Lecture notes: a minibinder against a glyoxalase-like domain protein

The target is a bacterial glyoxalase-like domain protein, and the binder is a 72-residue minibinder. Every structure and every binding outcome below is a computed prediction; no laboratory affinity measurement supports any of them.

Target sequence: MQTHYLEIVTPDVDATCSALERIHGTTFSDPQMELGDARIAEMSDGGTIGVRAPMHSAEEAVARPYVLVEDIDAAVEAAREAGGEIALPPMEIPGRGKCAIYLLGGNQFGLWQTLP
Starting binder sequence: SILDDDDERKLFIFEHDGDVYVLIKDGDDIEVIEATWGIAFAYAAVLKGRYEIIFSDDLSEEELEELYEFVQ

Backbone model:
Amino acid sequence: MQTHYLEIVTPDVDATCSALERIHGTTFSDPQMELGDARIAEMSDGGTIGVRAPMHSAEEAVARPYVLVEDIDAAVEAAREAGGEIALPPMEIPGRGKCAIYLLGGNQFGLWQTLP
Amino acid sequence: SILDDDDERKLFIFEHDGDVYVLIKDGDDIEVIEATWGIAFAYAAVLKGRYEIIFSDDLSEEELEELYEFVQ
């Protein structure tokens, strides 16, 4: 099991990115439109962390992991069979693959299928 | 009407009777999804460059009443 994308939603994007750069010795990009204007950094294991602003003042800050899967449709069905609730069905992220979100145990979990 | 037919793609996020909804309009096609605030904003983040994202606080009460017809 590998986290492909870690999504951080925070009202303080630039401050958070600066802190993470200092803590971990990384560099965050310019905003990426296809990721909700997230600034991203590569993780040493091959995954990506993204830091974005809330889309609206009512959006709560969150850290949402997206686990890499080979077949997102099969993974969604497996999540449903395990008692998860599918909250976001598989949706295309242009240039990056597909993502989905399921709810389990009071938490939000992501799934990510990269481009072939 | 905010839901009149045109070639525009719009995503509306609104609350009605304590439930949160995402209404996705693609021309004549309308899909309504019951969500939480967090999931509604995930839809917005994913569709932002392809859809116009419209939050309920930008709508008049008359416009909101149009959306309410879809969720009874």
């Amino acid at each position: 099991m590998q986290t492909h994308y870690l999504e951080i939603v925070t009202p303080d994007v630039d401050a958070t990115c600066s802190a993470l750069e200092r803590i971990h010795g990384t560099t965050f990009s310019d905003p990426q439109m296809e990721l909700g204007d997230a600034r991203i950094a590569e993780m040493s294991d091959g995954g990506t962390i993204g830091v974005r602003a809330p889309m609206h003042s009512a959006e709560e800050a969150v850290a949402r992991p997206y686990v890499l899967v080979e077949d997102i449709d099969a993974a969604v069905e497996a999540a449903r069979e395990a008692g998860g609730e599918i909250a976001l069905p598989p949706m295309e992220i242009p240039g990056r693959g597909k993502c989905a979100i399921y709810l389990l145990g009071g938490n939000q979990f992501g799934l990510w299928q990269t481009l072939p | 009407s905010i839901l009149d037919d045109d070639d525009e793609r719009k995503l509306f996020i609104f609350e009605h009777d304590g439930d949160v909804y995402v209404l996705i309009k693609d021309g004549d096609d309308i899909e309504v999804i019951e969500a939480t605030w967090g999931i509604a904003f995930a839809y917005a983040a994913v569709l932002k460059g392809r859809y116009e994202i419209i939050f309920s606080d930008d709508l008049s009460e008359e416009e909101l009443e149009e959306l309410y017809e879809f969720v009874q």

The target site mixes strands and loops. Its greasy surface includes M55, A58, A87, L88, M91, I93 and I101, while charged residues such as D37, R52, E59, E60 and E92 sit among or beside these. The starting binder covers it mainly with its first helix, where I39, F41, Y43, A44, A45, V46 and L47 all make contacts. The loop after the helix adds K48, which forms a salt bridge with target D37. Further along, binder F55, on a strand, packs against target M55 and H56, and binder D57, in a loop, hydrogen-bonds to H56.

Each step changes one or two binder residues in the running best, which is the starting design at first. A change is carried forward only if it improves the prediction.

1. The first step is Y43->I/A44->F, two neighbors on the first helix. The pair is a poorer predicted binder than the start. Y43 had packed on target L88 and M91, and A44 on M55; with the changes, the model no longer places the binder reliably. Phenylalanine is much larger than alanine, so crowding near M55 may contribute, but the two changes cannot be separated. The start remains the running best.

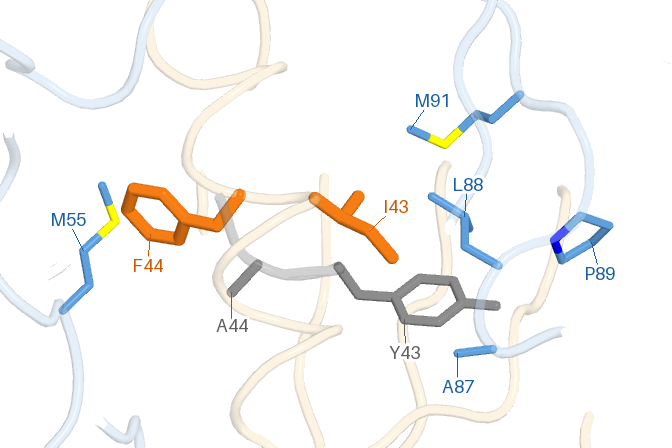
Close-up of Y43->I/A44->F, with the old side chains gray, the new ones orange and target residues M55, A87, L88, P89 and M91 blue. Only one of the repeated predictions is pictured each time, with dashes for its possible hydrogen bonds; the description keeps to bonds found in a majority of the models.

2. Next comes V46->I/F55->W, one change on the helix and one on a strand. Predicted affinity is essentially unchanged. V46 had touched target M91 and I93, and I46 keeps only M91; W55 still packs on M55 and H56, as F55 did. Both replacements stay largely nonpolar, which may be why the pair is tolerated. The running best is kept.

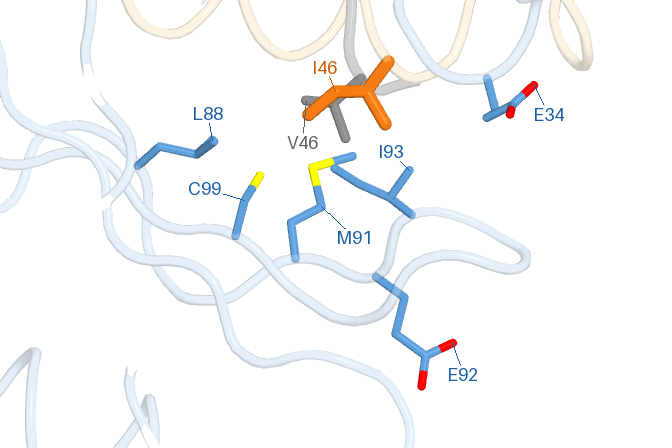
Close-up of V46->I beside target residues E34, L88, M91, E92, I93 and C99.

3. This step is F41->Y/A45->D, both on the helix. Predicted affinity is lower. F41 had packed on target M55, H56, A58 and E59, and A45 on R52 and M55, but the variant gets no dependable placement. Putting a charged aspartate against M55 is a plausible cost, though R52 nearby could have welcomed it, and the effect of Y41 is not isolated. The running best stands.

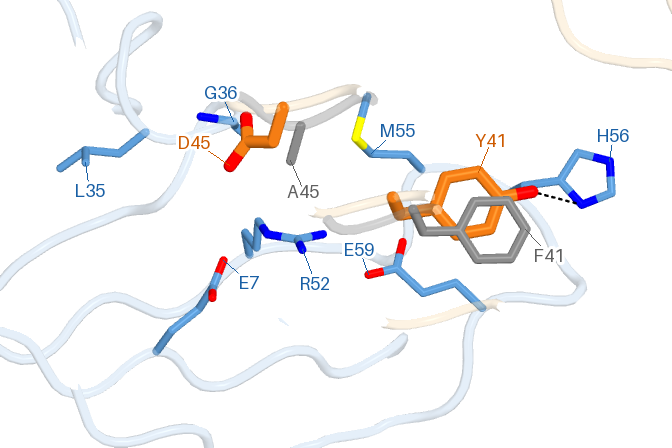
Close-up of F41->Y/A45->D near target residues E7, L35, G36, R52, M55, H56 and E59.

4. Here a single change, G38->D, falls near the start of the helix. It is predicted to boost binding. G38 had only come close to target R64, whereas D38 hydrogen-bonds to Q108. Glycine has no side chain to offer, so the likely gain is a polar partner for Q108. Because the change stands alone, the improvement belongs to it, and D38 joins the running best.

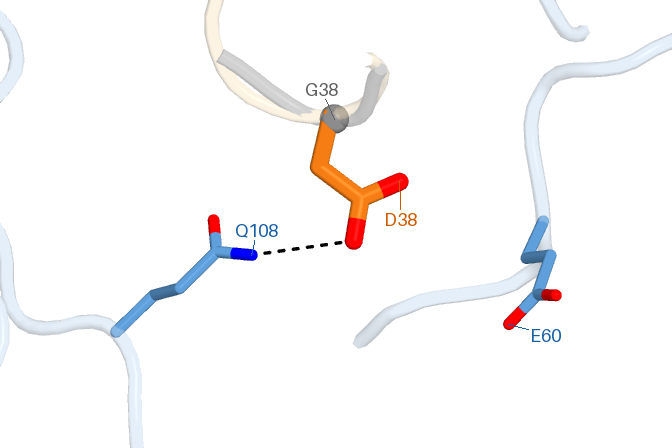
Close-up of G38->D with target residues E60 and Q108.

5. F41->V/R50->K pairs a helix position with one in the following loop. Together they are predicted to bind more weakly. V41 keeps M55 and E59 but loses F41's contacts with H56 and A58. R50 had hydrogen-bonded to the backbone of target E92 and packed on P94; K50 holds neither contact. Lysine keeps the positive charge, so charge alone may not be enough here. The share of each change is unknown, and neither is carried forward.

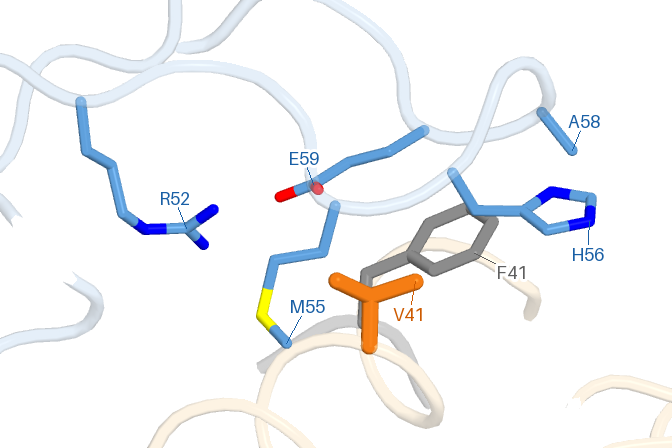
Close-up of F41->V with target residues R52, M55, H56, A58 and E59.

6. W37->L/F41->A trims two large aromatics on the helix. The result is a better predicted binder. W37 had no steady contact, while L37 packs on target A58. A41, like V41 before it, keeps M55 and E59 and gives up H56 and A58. D38 also switches its hydrogen bond from Q108 to the backbone of E60. Smaller side chains may let the helix settle differently, but the credit belongs to the pair. Both changes enter the running best.

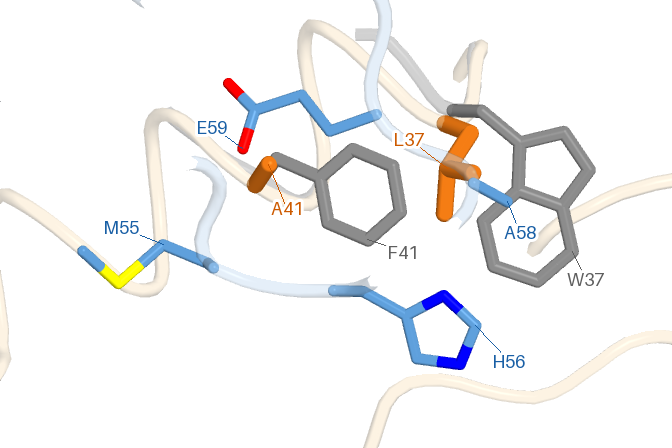
Close-up of W37->L/F41->A with target residues M55, H56, A58 and E59.

7. The single change F55->Y, on the strand, comes next. It is predicted to diminish binding. Y55 still packs on target M55 and H56, and even adds a hydrogen bond to the backbone of M55. The contacts therefore do not explain the loss; they show only that an extra hydrogen bond need not bring a predicted gain. F55 stays.

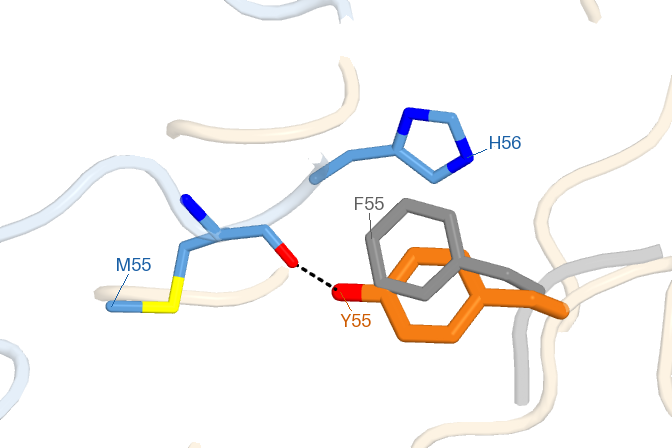
Close-up of F55->Y with target residues M55 and H56.

8. L47->Y, also alone, sits near the end of the helix. It is predicted to be strongly damaging. Both L47 and Y47 pack on target M91, but in the variant R50 loses its hydrogen bond to the backbone of E92. Tyrosine is larger and more polar than leucine, and it may disturb the neighboring loop. The running best keeps L47.

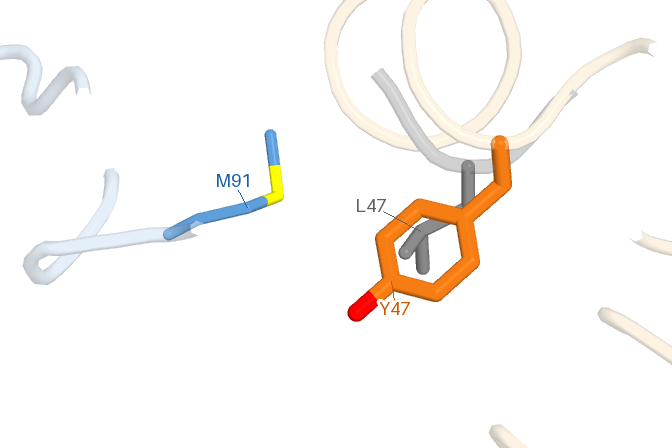
Close-up of L47->Y with target residue M91.

9. I39->M/D57->H changes a helix residue and a loop residue. Predicted affinity is far lower. I39 had packed on target A87 and I101, and D57 had hydrogen-bonded to H56; the model cannot seat the variant with any confidence. Replacing an acid with a second histidine probably forfeits a good partner for H56, but the part played by M39 is open. Neither change is kept.

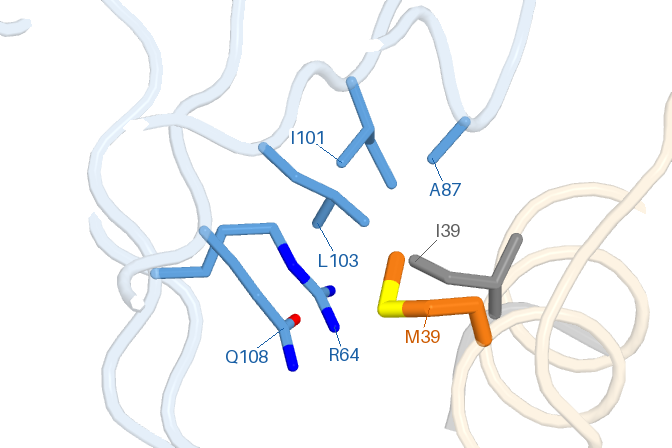
Close-up of I39->M with target residues R64, A87, I101, L103 and Q108.

10. R50->E/F55->R puts an acid in the loop and a base on the strand. This is a much poorer predicted binder. R50 had hydrogen-bonded to the backbone of E92 and packed on P94, while F55 had packed on M55 and H56. The variant has no trustworthy pose. A negative charge near target E92, and a charged group in place of an aromatic on M55, are both plausible faults. The running best is unchanged.

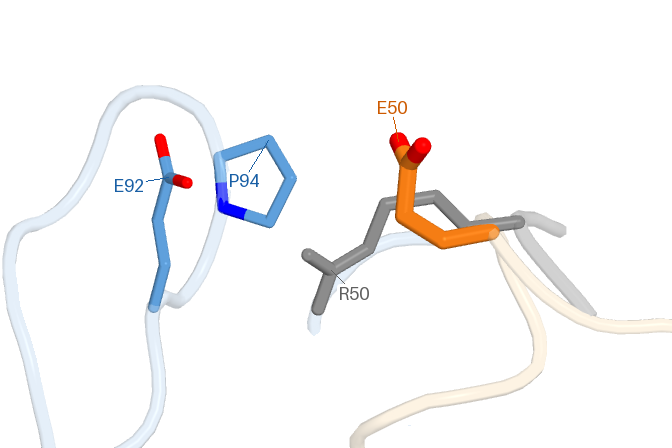
Close-up of R50->E, the variant laid onto the earlier design's pose, with target residues E92 and P94.

11. A41->R/A42->Q enlarges two adjacent alanines on the helix. The pair is predicted to bind far more weakly. A41 had packed on target M55 and E59, with A42 lightly near R52, R64, L88 and I101. The binder now sits differently: R41 grazes L88, P89 and P90, and Q42 packs on M55 and M91. Two long polar side chains may not fit where small ones did. Both alanines remain.

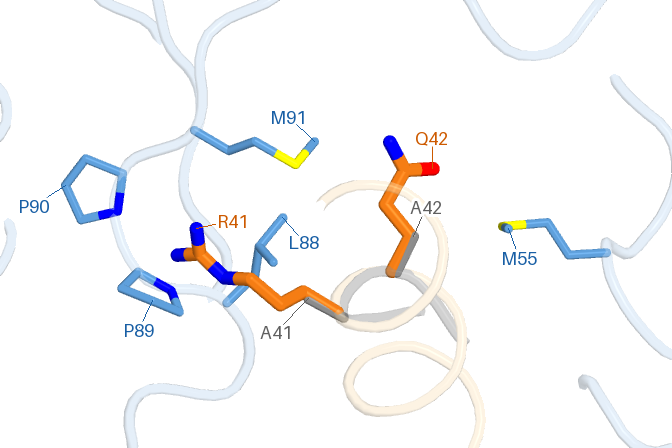
Close-up of A41->R/A42->Q, the old binder laid onto the new pose, with target residues M55, L88, P89, P90 and M91.

12. L37->W/D38->E brings back the tryptophan and lengthens the acid beside it. Predicted affinity barely moves. W37 packs on H56 as well as A58, where L37 touched only A58. E38 keeps D38's hydrogen bond to the backbone of E60, along with the same uneasy closeness to that residue's negative charge. The conserved acid may explain the tolerance. The running best retains L37 and D38.

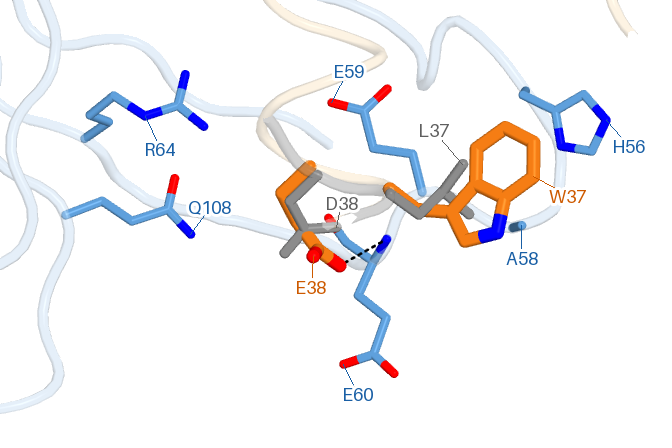
Close-up of L37->W/D38->E with target residues H56, A58, E59, E60, R64 and Q108.

13. Y43->R/A44->H returns to the pair of positions from the first step. It is predicted to be severely damaging. Y43 had packed on target L88 and M91, and A44 on M55; the variant again lacks a reliable placement. A charged arginine is a poor match for greasy L88 and M91, which is a likely factor, though H44 may also contribute. Y43 and A44 are kept.

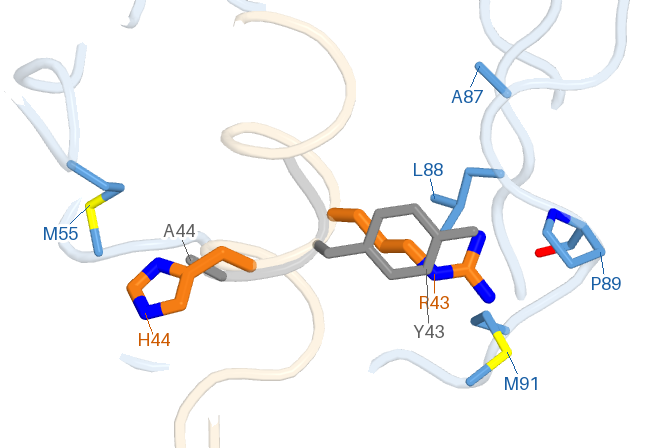
Close-up of Y43->R/A44->H with target residues M55, A87, L88, P89 and M91.

14. A35->V/D58->E changes two loop residues. Predicted affinity is higher. V35 comes only lightly near target A87 and L88, and residue 58 touches nothing steadily before or after. Elsewhere, I33 gains M91, I39 gains L88, and Y43 gains a hydrogen bond to the backbone of E92, while A44, V46 and L47 each lose a contact. V35's extra nonpolar bulk may help, but the pair is not separated. Both changes join the running best.

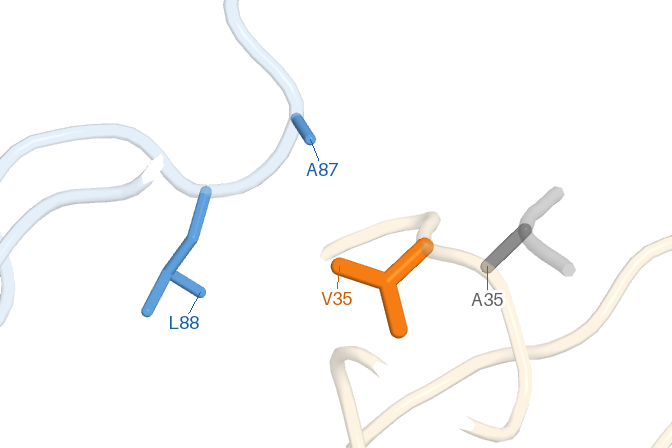
Close-up of A35->V with target residues A87 and L88.

15. R50->Q stands alone in the loop. It makes a far poorer predicted binder. R50 now hydrogen-bonds to the backbone of P94 and packs on P94; Q50 still packs there but hydrogen-bonds to the backbone of E92 instead. I33 loses M91, and I39 loses L88 and I101. Glutamine is shorter and uncharged, so it may not replace arginine fully. R50 stays.

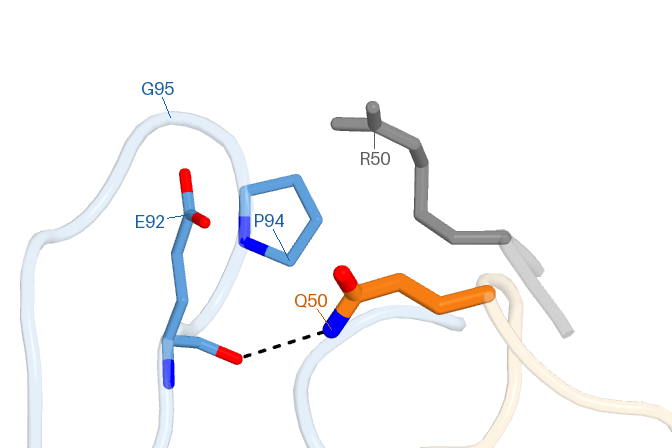
Close-up of R50->Q with target residues E92, P94 and G95.

16. A41->Y/R50->Q adds a helix aromatic to the previous change. Predicted binding is again far weaker. Y41 packs on M55, H56, A58 and E59, more than A41 touched, yet L37 loses A58 and D38 loses its hydrogen bond to the backbone of E60. The large ring may displace these neighbors. As R50->Q is already damaging alone, the cost of Y41 cannot be read off. Nothing is carried forward.

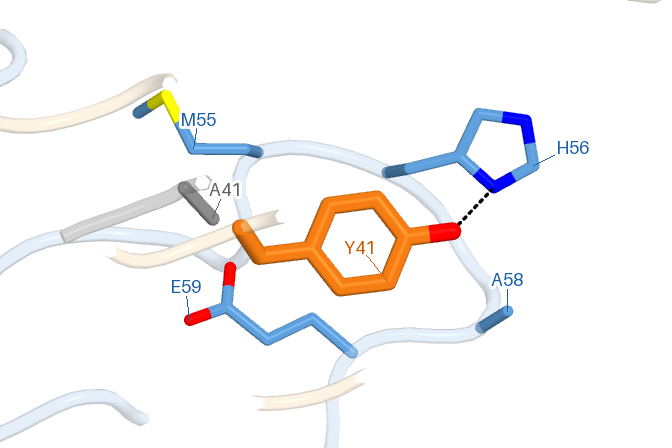
Close-up of A41->Y with target residues M55, H56, A58 and E59.

17. G49->A, a single change, adds one methyl group in the loop after the helix. Even so, it is predicted to be highly damaging. G49 had only brushed target M33, while A49 packs on M33 and E34. I33 loses M91, and I39 loses L88 and I101. The tight spot or the loop's own shape may require glycine. The running best keeps G49.

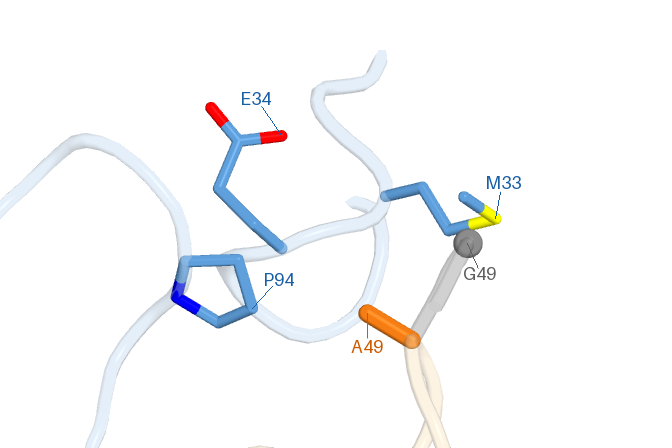
Close-up of G49->A with target residues M33, E34 and P94.

18. A41->Y/G49->A combines that loop change with the helix aromatic. The pair is a far worse predicted binder. Y41 again reaches M55, H56, A58 and E59, and A49 packs on M33, but the binder shifts on the site; L37 loses A58 and D38 loses the backbone of E60. Crowding is a reasonable inference, though G49->A alone already brings a large loss. The running best does not change.

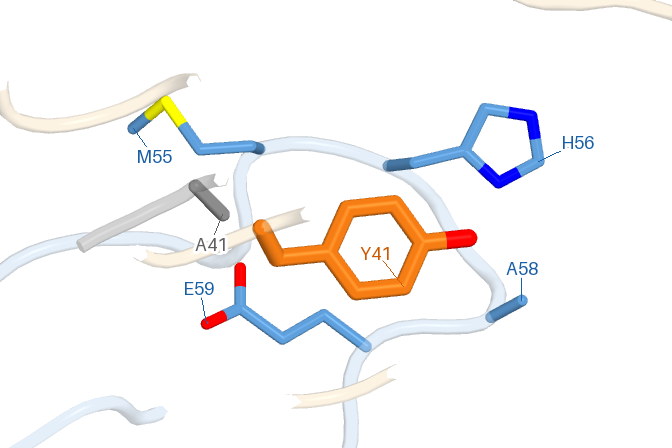
Close-up of A41->Y, in the variant that also carries G49->A, with target residues M55, H56, A58 and E59.

19. A41->Y/F70->Y joins the helix aromatic to a change on the second helix. Predicted affinity falls sharply. Y41 makes the same four contacts, L37 again loses A58, and D38 trades the backbone of E60 for Q108. Residue 70 touches no target residue steadily in either form. Y41's bulk is a plausible culprit, but an effect of Y70 on the binder's own fold cannot be excluded. Neither change is kept.

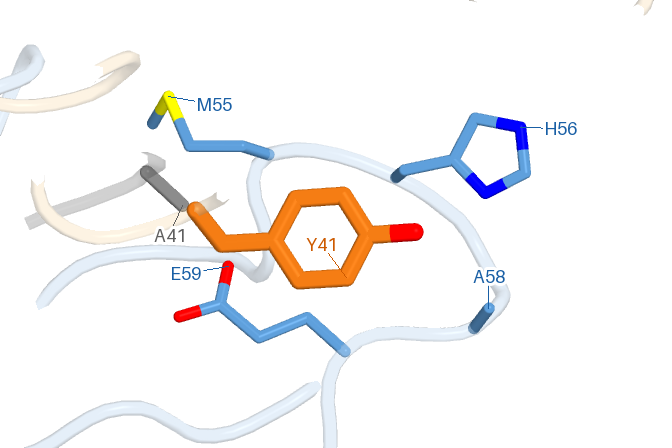
Close-up of A41->Y, in the variant that also carries F70->Y, with target residues M55, H56, A58 and E59.

The overall best is therefore the design from step 14, carrying A35->V, W37->L, G38->D, F41->A and D58->E. It is a far better predicted binder than the start, and its modelled interface is confident.

Final binder sequence: SILDDDDERKLFIFEHDGDVYVLIKDGDDIEVIEVTLDIAAAYAAVLKGRYEIIFSDELSEEELEELYEFVQ

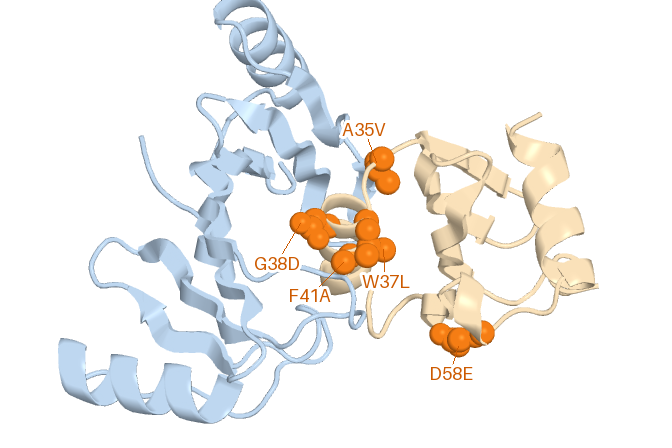
The whole final complex, with the target pale blue, the binder pale orange and the side chains that differ from the start shown as orange spheres.

What does this target want from a binder? The predictions favor a helix with a mostly nonpolar face. I39 packs on A87, L88 and I101, and Y43 covers L88, M91 and C99 while hydrogen-bonding to the backbone of E92. Keep both: every replacement tried there lost ground, though always alongside a second change. Position 46 suits a branched nonpolar residue, valine or probably isoleucine. Position 47 wants leucine; tyrosine alone is strongly disfavored.

Near M55, small residues look best. Alanine at 41 belongs to the final design, and larger side chains there never improved a prediction, although none was tested alone. Alanines 44 and 45 are also the safer choice. More contacts at 41 did not mean better predicted binding.

At the edge of the site, an acid at 38 is favored: aspartate helps on its own, and glutamate appears tolerated. Position 37 accepts leucine or, apparently, tryptophan.

In the loops, keep R50 and G49. Losing either one alone is predicted to cost a great deal, and neither lysine nor glutamate rescued position 50 in the pairs tried. K48, paired with D37, and D57, bonded to H56, are sensible to retain, though K48 was never varied and D57 only in a pair. On the strand, F55 is preferred over tyrosine, while tryptophan seems acceptable. V35 and E58 helped as a pair, so their separate worth remains open.

Avoid charge against the greasy patch, bulk beside M55, and any swap that counts on one new contact to make up for a disturbed fit.